Fitting a nanobody to the strands and loops of riboflavin synthase

A protein surface that mixes small hydrophobic side chains, charged groups and exposed backbone poses a chemical problem: a binder must cover the greasy parts while offering partners to the polar groups it takes out of water. Here that surface belongs to riboflavin synthase from an Actinomycetota bacterium, and the binder is a nanobody.

The target sequence, possibly a single domain: MFTGIVEELGRVVTREGSRLRIAATTVLEDSEMGASIAVNGCCLTLVATDSSSWWEADVSAETYSRTNLGSLSPGDPVNLERPMALEVDGVAG

The starting nanobody: QVQLQESGGGLVQAGGSLRLSCAASGSIANILLLTWYRQAPGKQREWVATMTKGGGTHYASSVEGRFTLSRDNAKNTVYLQMNSLKPEDTAVYYCNLWTTLSDYWGQGTQVTVSS

Predicted structure:
């Protein structure tokens, strides 16, 4: 679940066709292939990473057209957030 | 706190080469992105090239094949080798070193390419 609270400020490395590469550190600490990371509030799937400094998502044309992600250029800052498990007094969710 | 100083700019004829240097006052080993931007008079700042921490390099299509990024962590210096220069490459070139916590900029160095 995403809370909308920015966890980390990343930066665009490249945007080439459907592939968007983003520099980050914190959100990569526990992320594995297929993990979800929100980029400016848009949930994307991690499809490649060096596990420490960058990750990539494969972004559909639909997603580009419906979000501000299609306007990103190298060097642009992006807000990053990992999903979190919801825990309240022993009751999930 | 890291201070950056660009150097190596100047006047050069079209087809010529220059190497820009960006010297840092501290370690650059943990910098996530090492980036050069440029800004021509009356234009918006334009991304030129980026090197990631792992050494991967990326270039704007306008400079790919002509410009090469490198770095020397022992000297805390980033380089931009610019070959086959064109009048369109005339601009002030800025070095930027970025982490998720810090965003360092130099003052810029002027590159002028005469026809």
């Amino acid at each position: 679940m995403f809370t909308g609270i920015v966890e980390e400020l990343g930066r665009v490395v490249t945007r080439e066709g459907s592939r968007l590469r983003i520099a980050a550190t914190t959100v990569l600490e526990d992320s594995e292939m297929g993990a979800s990371i929100a980029v400016n509030g848009c949930c994307l799937t991690l499809v490649a990473t060096d596990s420490s400094s960058w990750w990539e998502a494969d972004v559909s044309a639909e997603t580009y057209s419906r979000t501000n992600l299609g306007s990103l250029s190298p060097g642009d800052p992006v807000n990053l957030e990992r999903p979190m498990a919801l825990e309240v007094d022993g009751v999930a969710g | 706190q890291v201070q950056l100083q660009e150097s190596g700019g100047g006047l050069v004829q079209a087809g010529g080469s220059l190497r820009l240097s960006c010297a840092a006052s501290g370690s650059i080993a943990n910098i996530l992105l090492l980036t050069w931007y440029r800004q021509a008079p009356g234009k918006q700042r334009e991304w030129v090239a980026t090197m990631t921490k792992g050494g991967g390099t990326h270039y704007a299509s306008s400079v790919e094949g002509r410009f090469t990024l490198s770095r020397d962590n022992a000297k805390n210096t980033v380089y931009l080798q610019m070959n086959s220069l064109k009048p369109e490459d005339t601009a002030v070139y800025y070095c930027n070193l970025w982490t998720t916590l810090s965003d360092y900029w130099g003052q810029g160095t002027q590159v002028t390419v005469s026809s």

All structures and outcomes here come from computation, and none from an assay. Numbering runs sequentially along each chain, without an antibody scheme. Every replacement is in the binder, and each mutant is compared with the parent sequence, the best design up to that point.

Is changing Leu33 to Ser, Trp98 to Phe and Asp103 to Met deleterious to binding? Yes, severely so in the prediction. In the parent sequence, Leu33 in CDR1 and Trp98 in CDR3 lie against target Arg11 and Ala23, while Asp103 forms a salt bridge with that arginine. The mutant has no reliable pose, and the three effects cannot be separated.

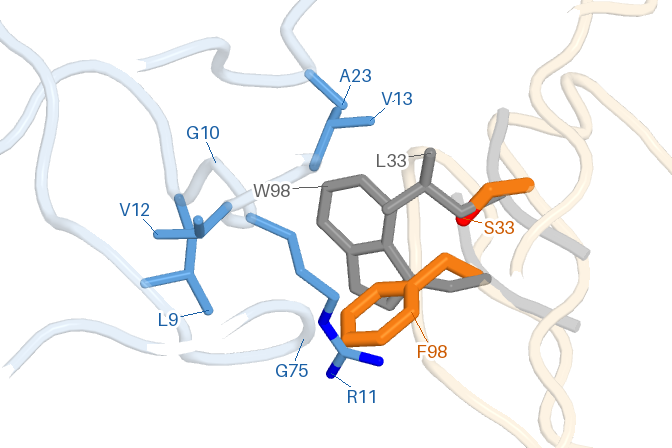
Trp98 to Phe and Leu33 to Ser are overlaid on the parent pose near target Arg11, Val13 and Ala23, with old side chains gray, new ones orange and target residues blue. Here and below, any dashes link polar atoms that lie close in one sampled model; some don't hold up in repeat predictions, and the text doesn't count them.

Does changing Thr50 to Ser, His58 to Lys and Leu101 to Arg improve affinity? Yes, predicted affinity improves, and this becomes the parent sequence. In CDR2, Lys58 keeps histidine's contacts with target Val13 and Thr14 and adds a salt bridge to target Glu16, despite lying against the target's positive Arg21. Ser50 only grazes the target and Arg101 makes no lasting contact, so lysine is a plausible but unproven contributor.

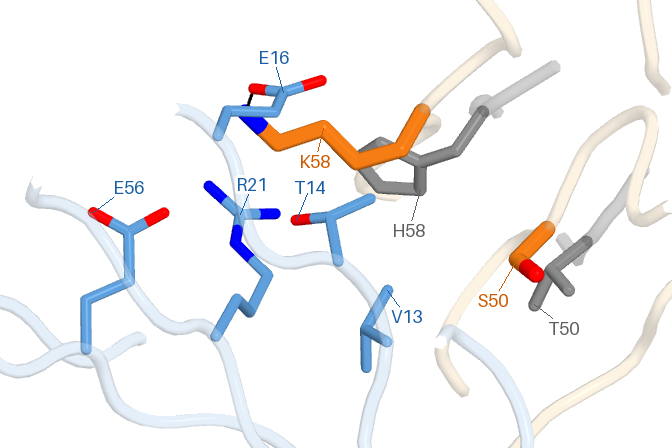
His58 to Lys and Thr50 to Ser appear with target Val13, Thr14, Glu16 and Arg21.

Is Leu32 to Asp likely to make the binder stickier? No, it is predicted to be far less sticky, with no dependable pose. This CDR1 leucine rests on target Ala23, Ala24, Thr25 and Ser53, a patch that probably cannot repay the cost of stripping water from a carboxylate.

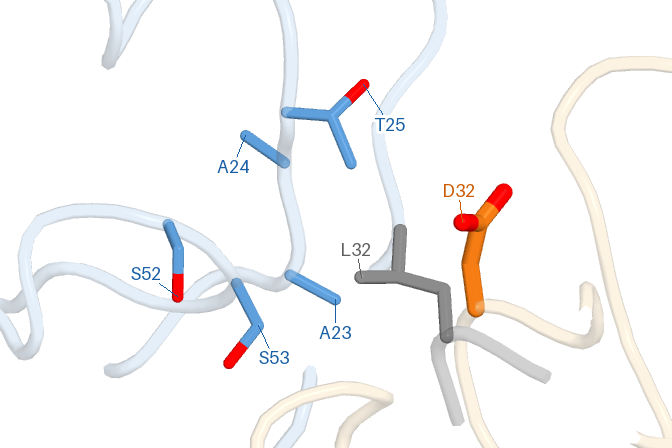
Leu32 to Asp is shown beside target Ala23, Ala24, Thr25 and Ser53.

Does changing Ile31 to Phe, Ser50 to Thr and Lys58 to Phe improve, impair or maintain binding? It maintains predicted binding, and the parent sequence stays. Phe58 gives up the salt bridge but lies against target Val13, Arg21 and Trp54, while Thr50 also meets that valine and Phe31 finds no steady partner. Added packing may offset the lost charge pair.

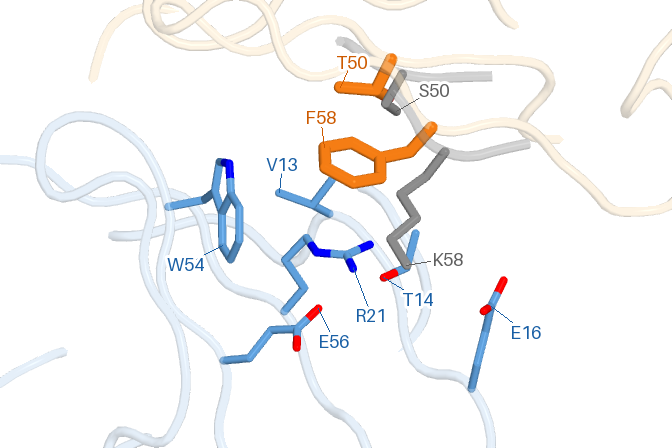
Lys58 to Phe and Ser50 to Thr appear with target Val13, Glu16, Arg21 and Trp54.

What happens to binding with Gly54 to Ala, Tyr59 to Gln and Asp103 to Asn? Predicted binding decreases sharply, leaving no trustworthy pose. The Gly54 backbone normally hydrogen-bonds to target Ser53, and Tyr59 brushes target Glu16. Removing the charge opposite target Arg11 could be costly, as could disturbing the CDR2 glycine.

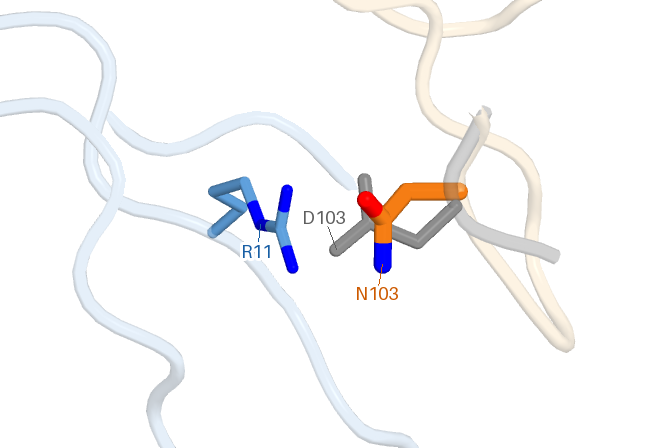
Asp103 to Asn is overlaid on the parent pose beside target Arg11.

Is binding lower or higher after Leu32 to Ile and Ser50 to Gln? Much lower in the model, which cannot place the mutant with confidence. Isoleucine branches nearer the backbone and may fit poorly around target Ala23, or glutamine may crowd target Val13, which serine only skims.

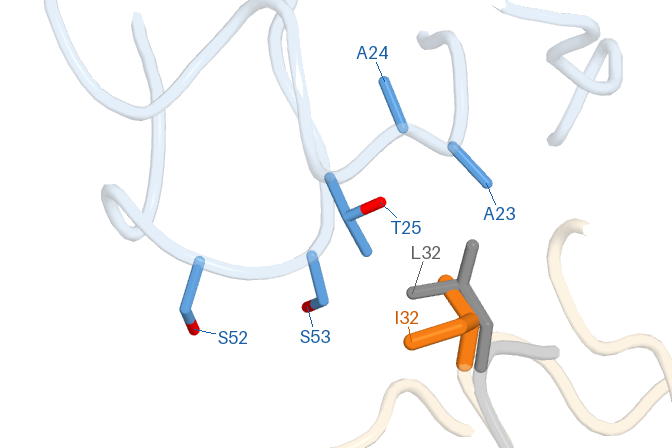
Leu32 to Ile is shown with target Ala23, Ala24, Thr25 and Ser53.

Is pairing Lys58 to Arg with Asp103 to Glu deleterious? Yes, predicted binding suffers greatly, although both charges are conserved. Arg58 bridges to target Glu56 in place of Glu16, and Glu103 still pairs with target Arg11. Binder Leu32 loses target Thr25 and Ser53, and binder Leu33 loses target Val13, suggesting that longer side chains disturb the fit elsewhere.

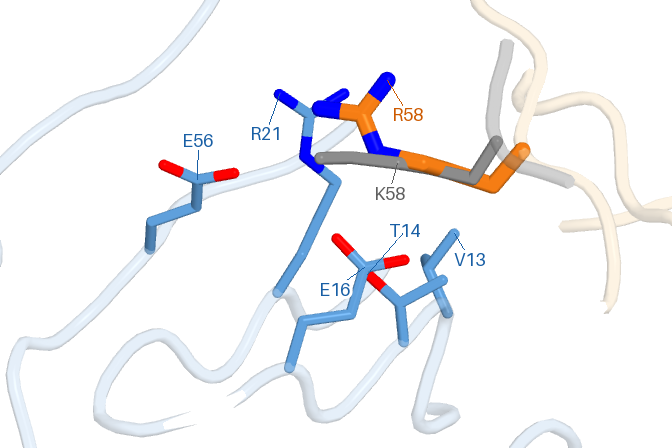
Lys58 to Arg is drawn among target Val13, Glu16, Arg21 and Glu56.

Are Ala29 to Ser and Leu34 to Met likely to make the binder stickier? Yes, it is predicted to be stickier, and both replacements join the parent sequence. Neither CDR1 position touches the target consistently before or after, so the contacts do not explain the gain.

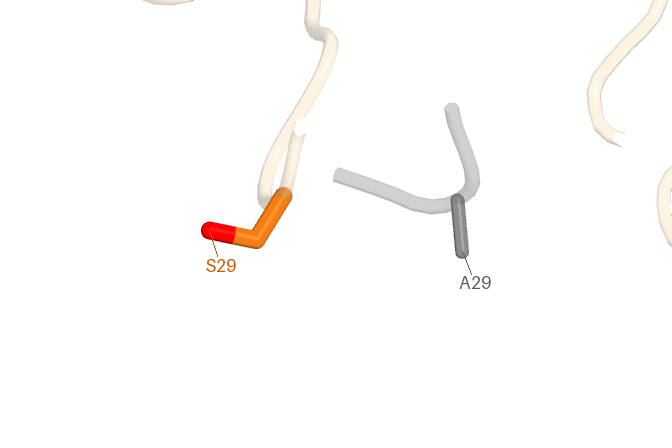
Ala29 to Ser is shown with the earlier binder overlaid on the mutant's pose and no target residue nearby.

Do Thr52 to Ser, Gly56 to Leu and Tyr59 to Val improve, impair or maintain binding? They greatly impair modelled binding. Thr52 hydrogen-bonds to target Ser53 and leans on target Trp54, whereas serine makes only glancing contacts, and Leu56 and Val59 make no steady ones. The pose shifts: binder Tyr37 reaches target Val12 and Val13, but Leu32 and Leu33 lose some of their old partners. Together, these CDR2 replacements appear to unseat the binder.

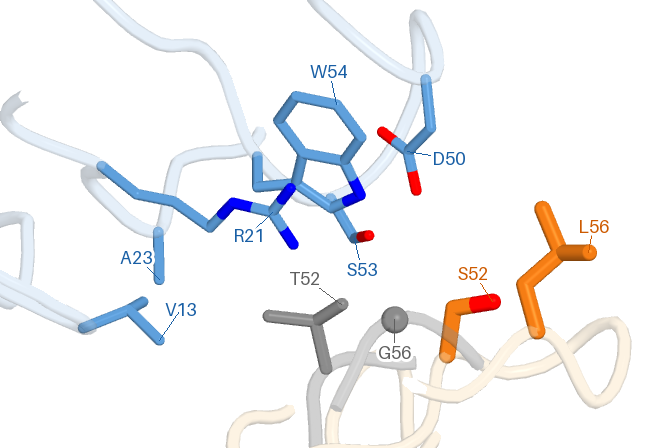
Thr52 to Ser and Gly56 to Leu appear with target Arg21, Asp50, Ser53 and Trp54.

What happens to binding with Thr100 to Gln? Predicted binding increases, and the replacement is carried forward. Threonine scarcely reaches target Thr25, while glutamine hydrogen-bonds to target Glu8, Thr25 and the backbone of Leu9. Its extra length and an amide that both donates and accepts hydrogen bonds probably suit this CDR3 position.

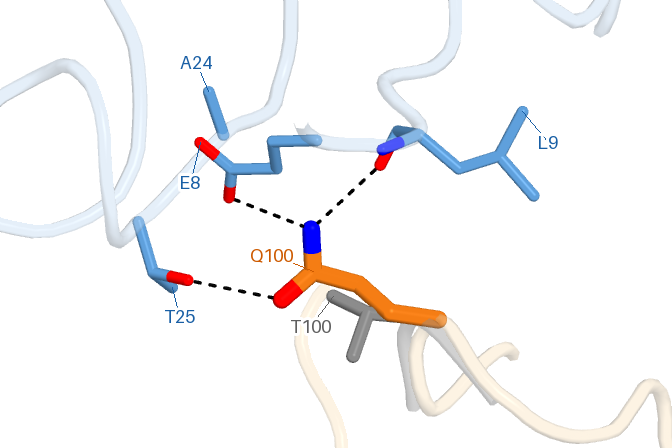
Thr100 to Gln is shown with target Glu8, Leu9 and Thr25.

Is binding lower or higher after Ser50 to Thr, Trp98 to Phe and Gln100 to Asp? Far lower by prediction, with no reliable pose. Phenylalanine offers less surface to the target strand from Leu9 to Arg11, and aspartate swaps a hydrogen-bonding amide for a negative charge near target Glu8. Either could matter, and an effect of Thr50 cannot be excluded.

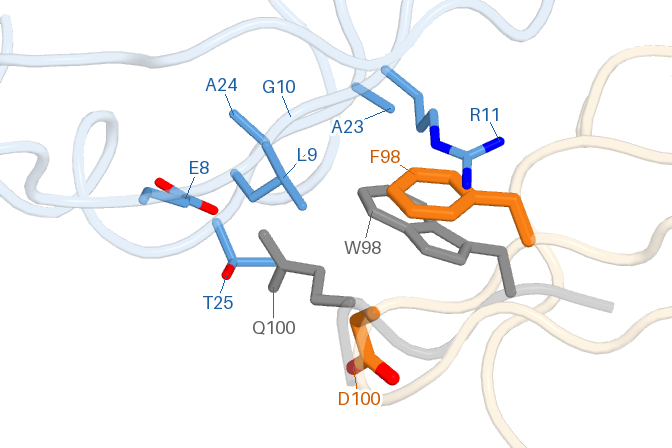
Trp98 to Phe and Gln100 to Asp appear with target Glu8, Leu9, Arg11 and Thr25.

Is Asp103 to Ile deleterious to binding? Yes, the computed loss is large and the pose uncertain. Isoleucine cannot form the salt bridge to target Arg11, and this lone replacement shows that position 103 matters in its own right.

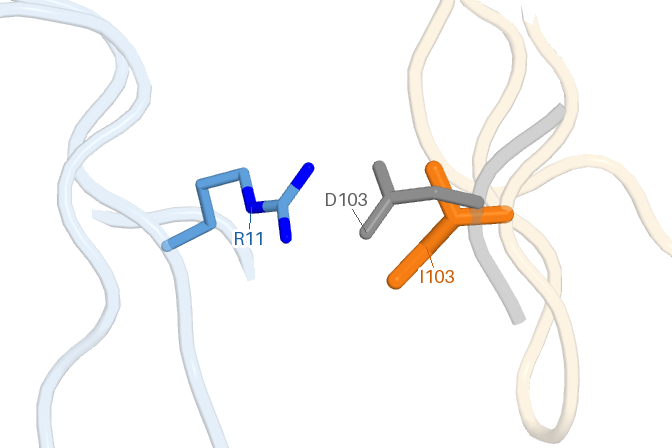
Asp103 to Ile is overlaid on the parent pose beside target Arg11.

Does Leu32 to Glu improve affinity? No, predicted affinity drops. Leucine's packing disappears, the new carboxylate sits near the like charge of target Glu8, and binder Gln100 loses its hydrogen bond to target Thr25. As with aspartate, an acid seems a poor substitute here.

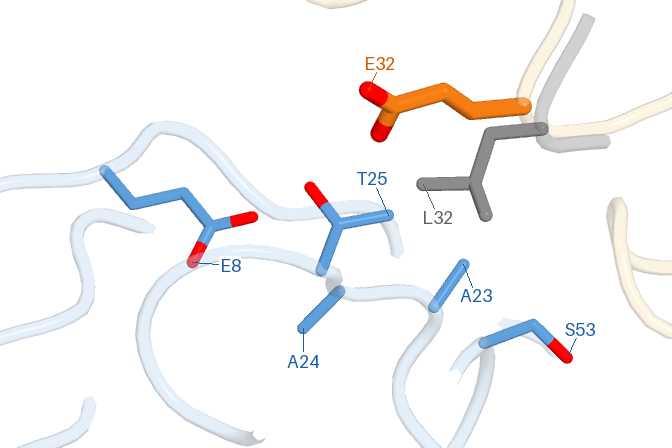
Leu32 to Glu is drawn with target Glu8, Ala23, Thr25 and Ser53.

Is Asp103 to Glu likely to make the binder stickier? No, it is expected to be much less sticky. The salt bridge to target Arg11 survives, and binder Leu33 even gains contact with target Ala23, so the contacts leave the loss unexplained. Side-chain length may matter alongside charge.

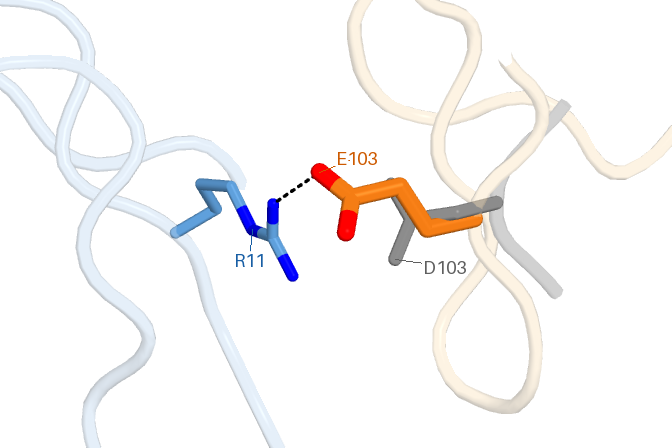
Asp103 to Glu is shown beside target Arg11.

Do Gly54 to Tyr and Asp103 to Tyr improve, impair or maintain binding? They strongly impair predicted binding, and no convincing pose emerges. One ring removes the charged partner of target Arg11, while the other may crowd the spot where the binder's backbone bonds to target Ser53.

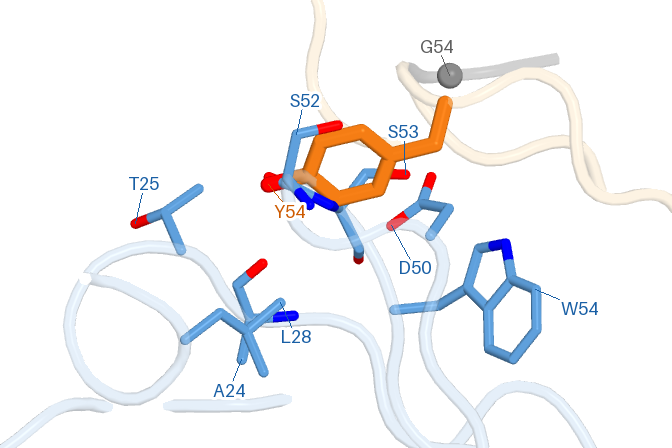
Gly54 to Tyr is overlaid on the parent pose near target Asp50, Ser53 and Trp54.

What happens to binding with Leu32 to Arg and Trp98 to Lys? Computed binding falls steeply, and the mutant cannot be placed reliably. Two hydrophobic packing residues become flexible cations, and Lys98 might also be repelled by target Arg11, against which tryptophan rests.

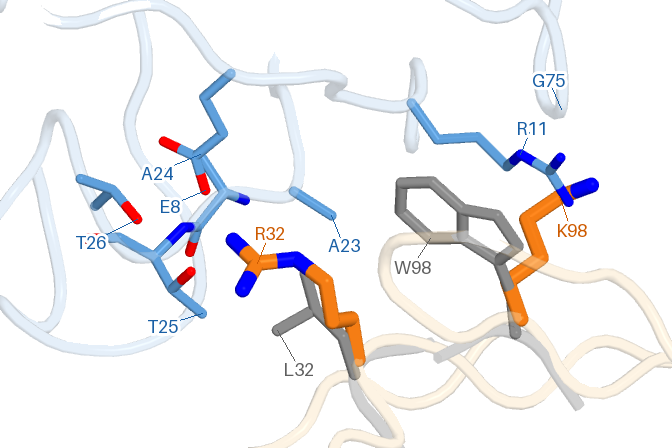
Leu32 to Arg and Trp98 to Lys are overlaid on the parent pose near target Glu8, Arg11 and Thr25.

Is binding lower or higher after Lys58 to Phe and Trp98 to Tyr? Much lower, as modelled. Phe58 again trades the salt bridge for contact with target Trp54. Tyr98 keeps target Arg11 and hydrogen-bonds to the target's Leu9 backbone but covers less of that strand, and binder Leu32 loses target Thr25. Because an earlier mutant tolerates Phe58, suspicion falls on the tyrosine, without proof.

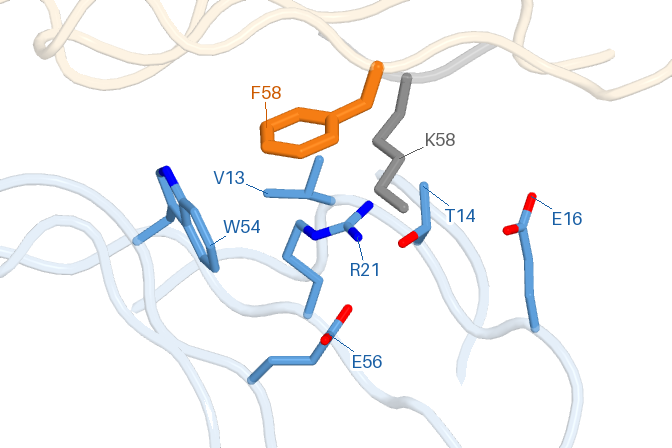
Lys58 to Phe is drawn among target Val13, Glu16, Arg21 and Trp54.

Is combining Leu32 to Glu, Gly56 to Asp and Gln100 to Arg deleterious? Yes, heavily so in the prediction. Glu32 approaches target Glu8, and Asp56, though it hydrogen-bonds to target Trp54, lies near target Asp50. Arg100 merely brushes target Leu9. Repulsion, lost packing and the loss of glutamine's hydrogen bonds probably add up.

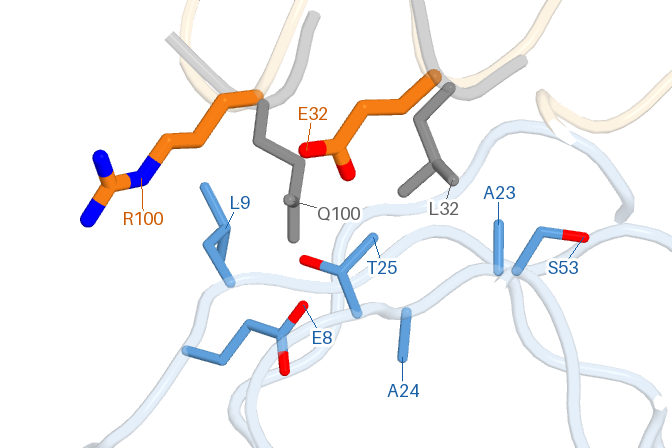
Gln100 to Arg and Leu32 to Glu appear with target Glu8, Leu9, Thr25 and Ser53.

The best design carries Ala29 to Ser, Leu34 to Met, Thr50 to Ser, His58 to Lys, Thr100 to Gln and Leu101 to Arg. Its interface is confidently modelled, and it is predicted to bind far better than the starting nanobody.

Its sequence: QVQLQESGGGLVQAGGSLRLSCAASGSISNILLMTWYRQAPGKQREWVASMTKGGGTKYASSVEGRFTLSRDNAKNTVYLQMNSLKPEDTAVYYCNLWTQRSDYWGQGTQVTVSS

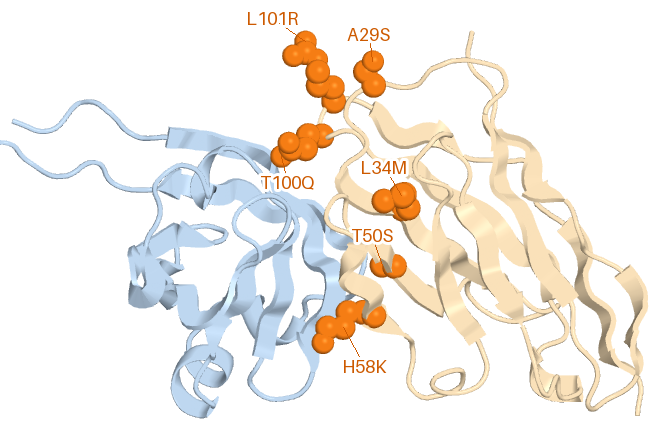
The whole complex shows the target in pale blue and the binder in pale orange, with side chains that differ from the start as orange spheres.

Against this target, the predictions favor hydrophobic packing combined with well-placed polar groups. In the binder, they favor leucine at 32 on the patch around target Ala23, tryptophan at 98 along the target strand from Leu9 to Arg11, and glutamine at 100 for hydrogen bonds to target Glu8, Leu9 and Thr25. At 103 they favor aspartate opposite target Arg11, where even glutamate fares badly. Lysine at 58 suits target Val13 and Glu16, although phenylalanine is tolerated in one combination.

The predictions argue against acids at binder position 32 and against replacing Asp103. More tentatively, since the evidence comes from combined replacements, they discourage smaller rings at 98 and changes to Thr52 and Gly54, which hold CDR2 against target Ser53.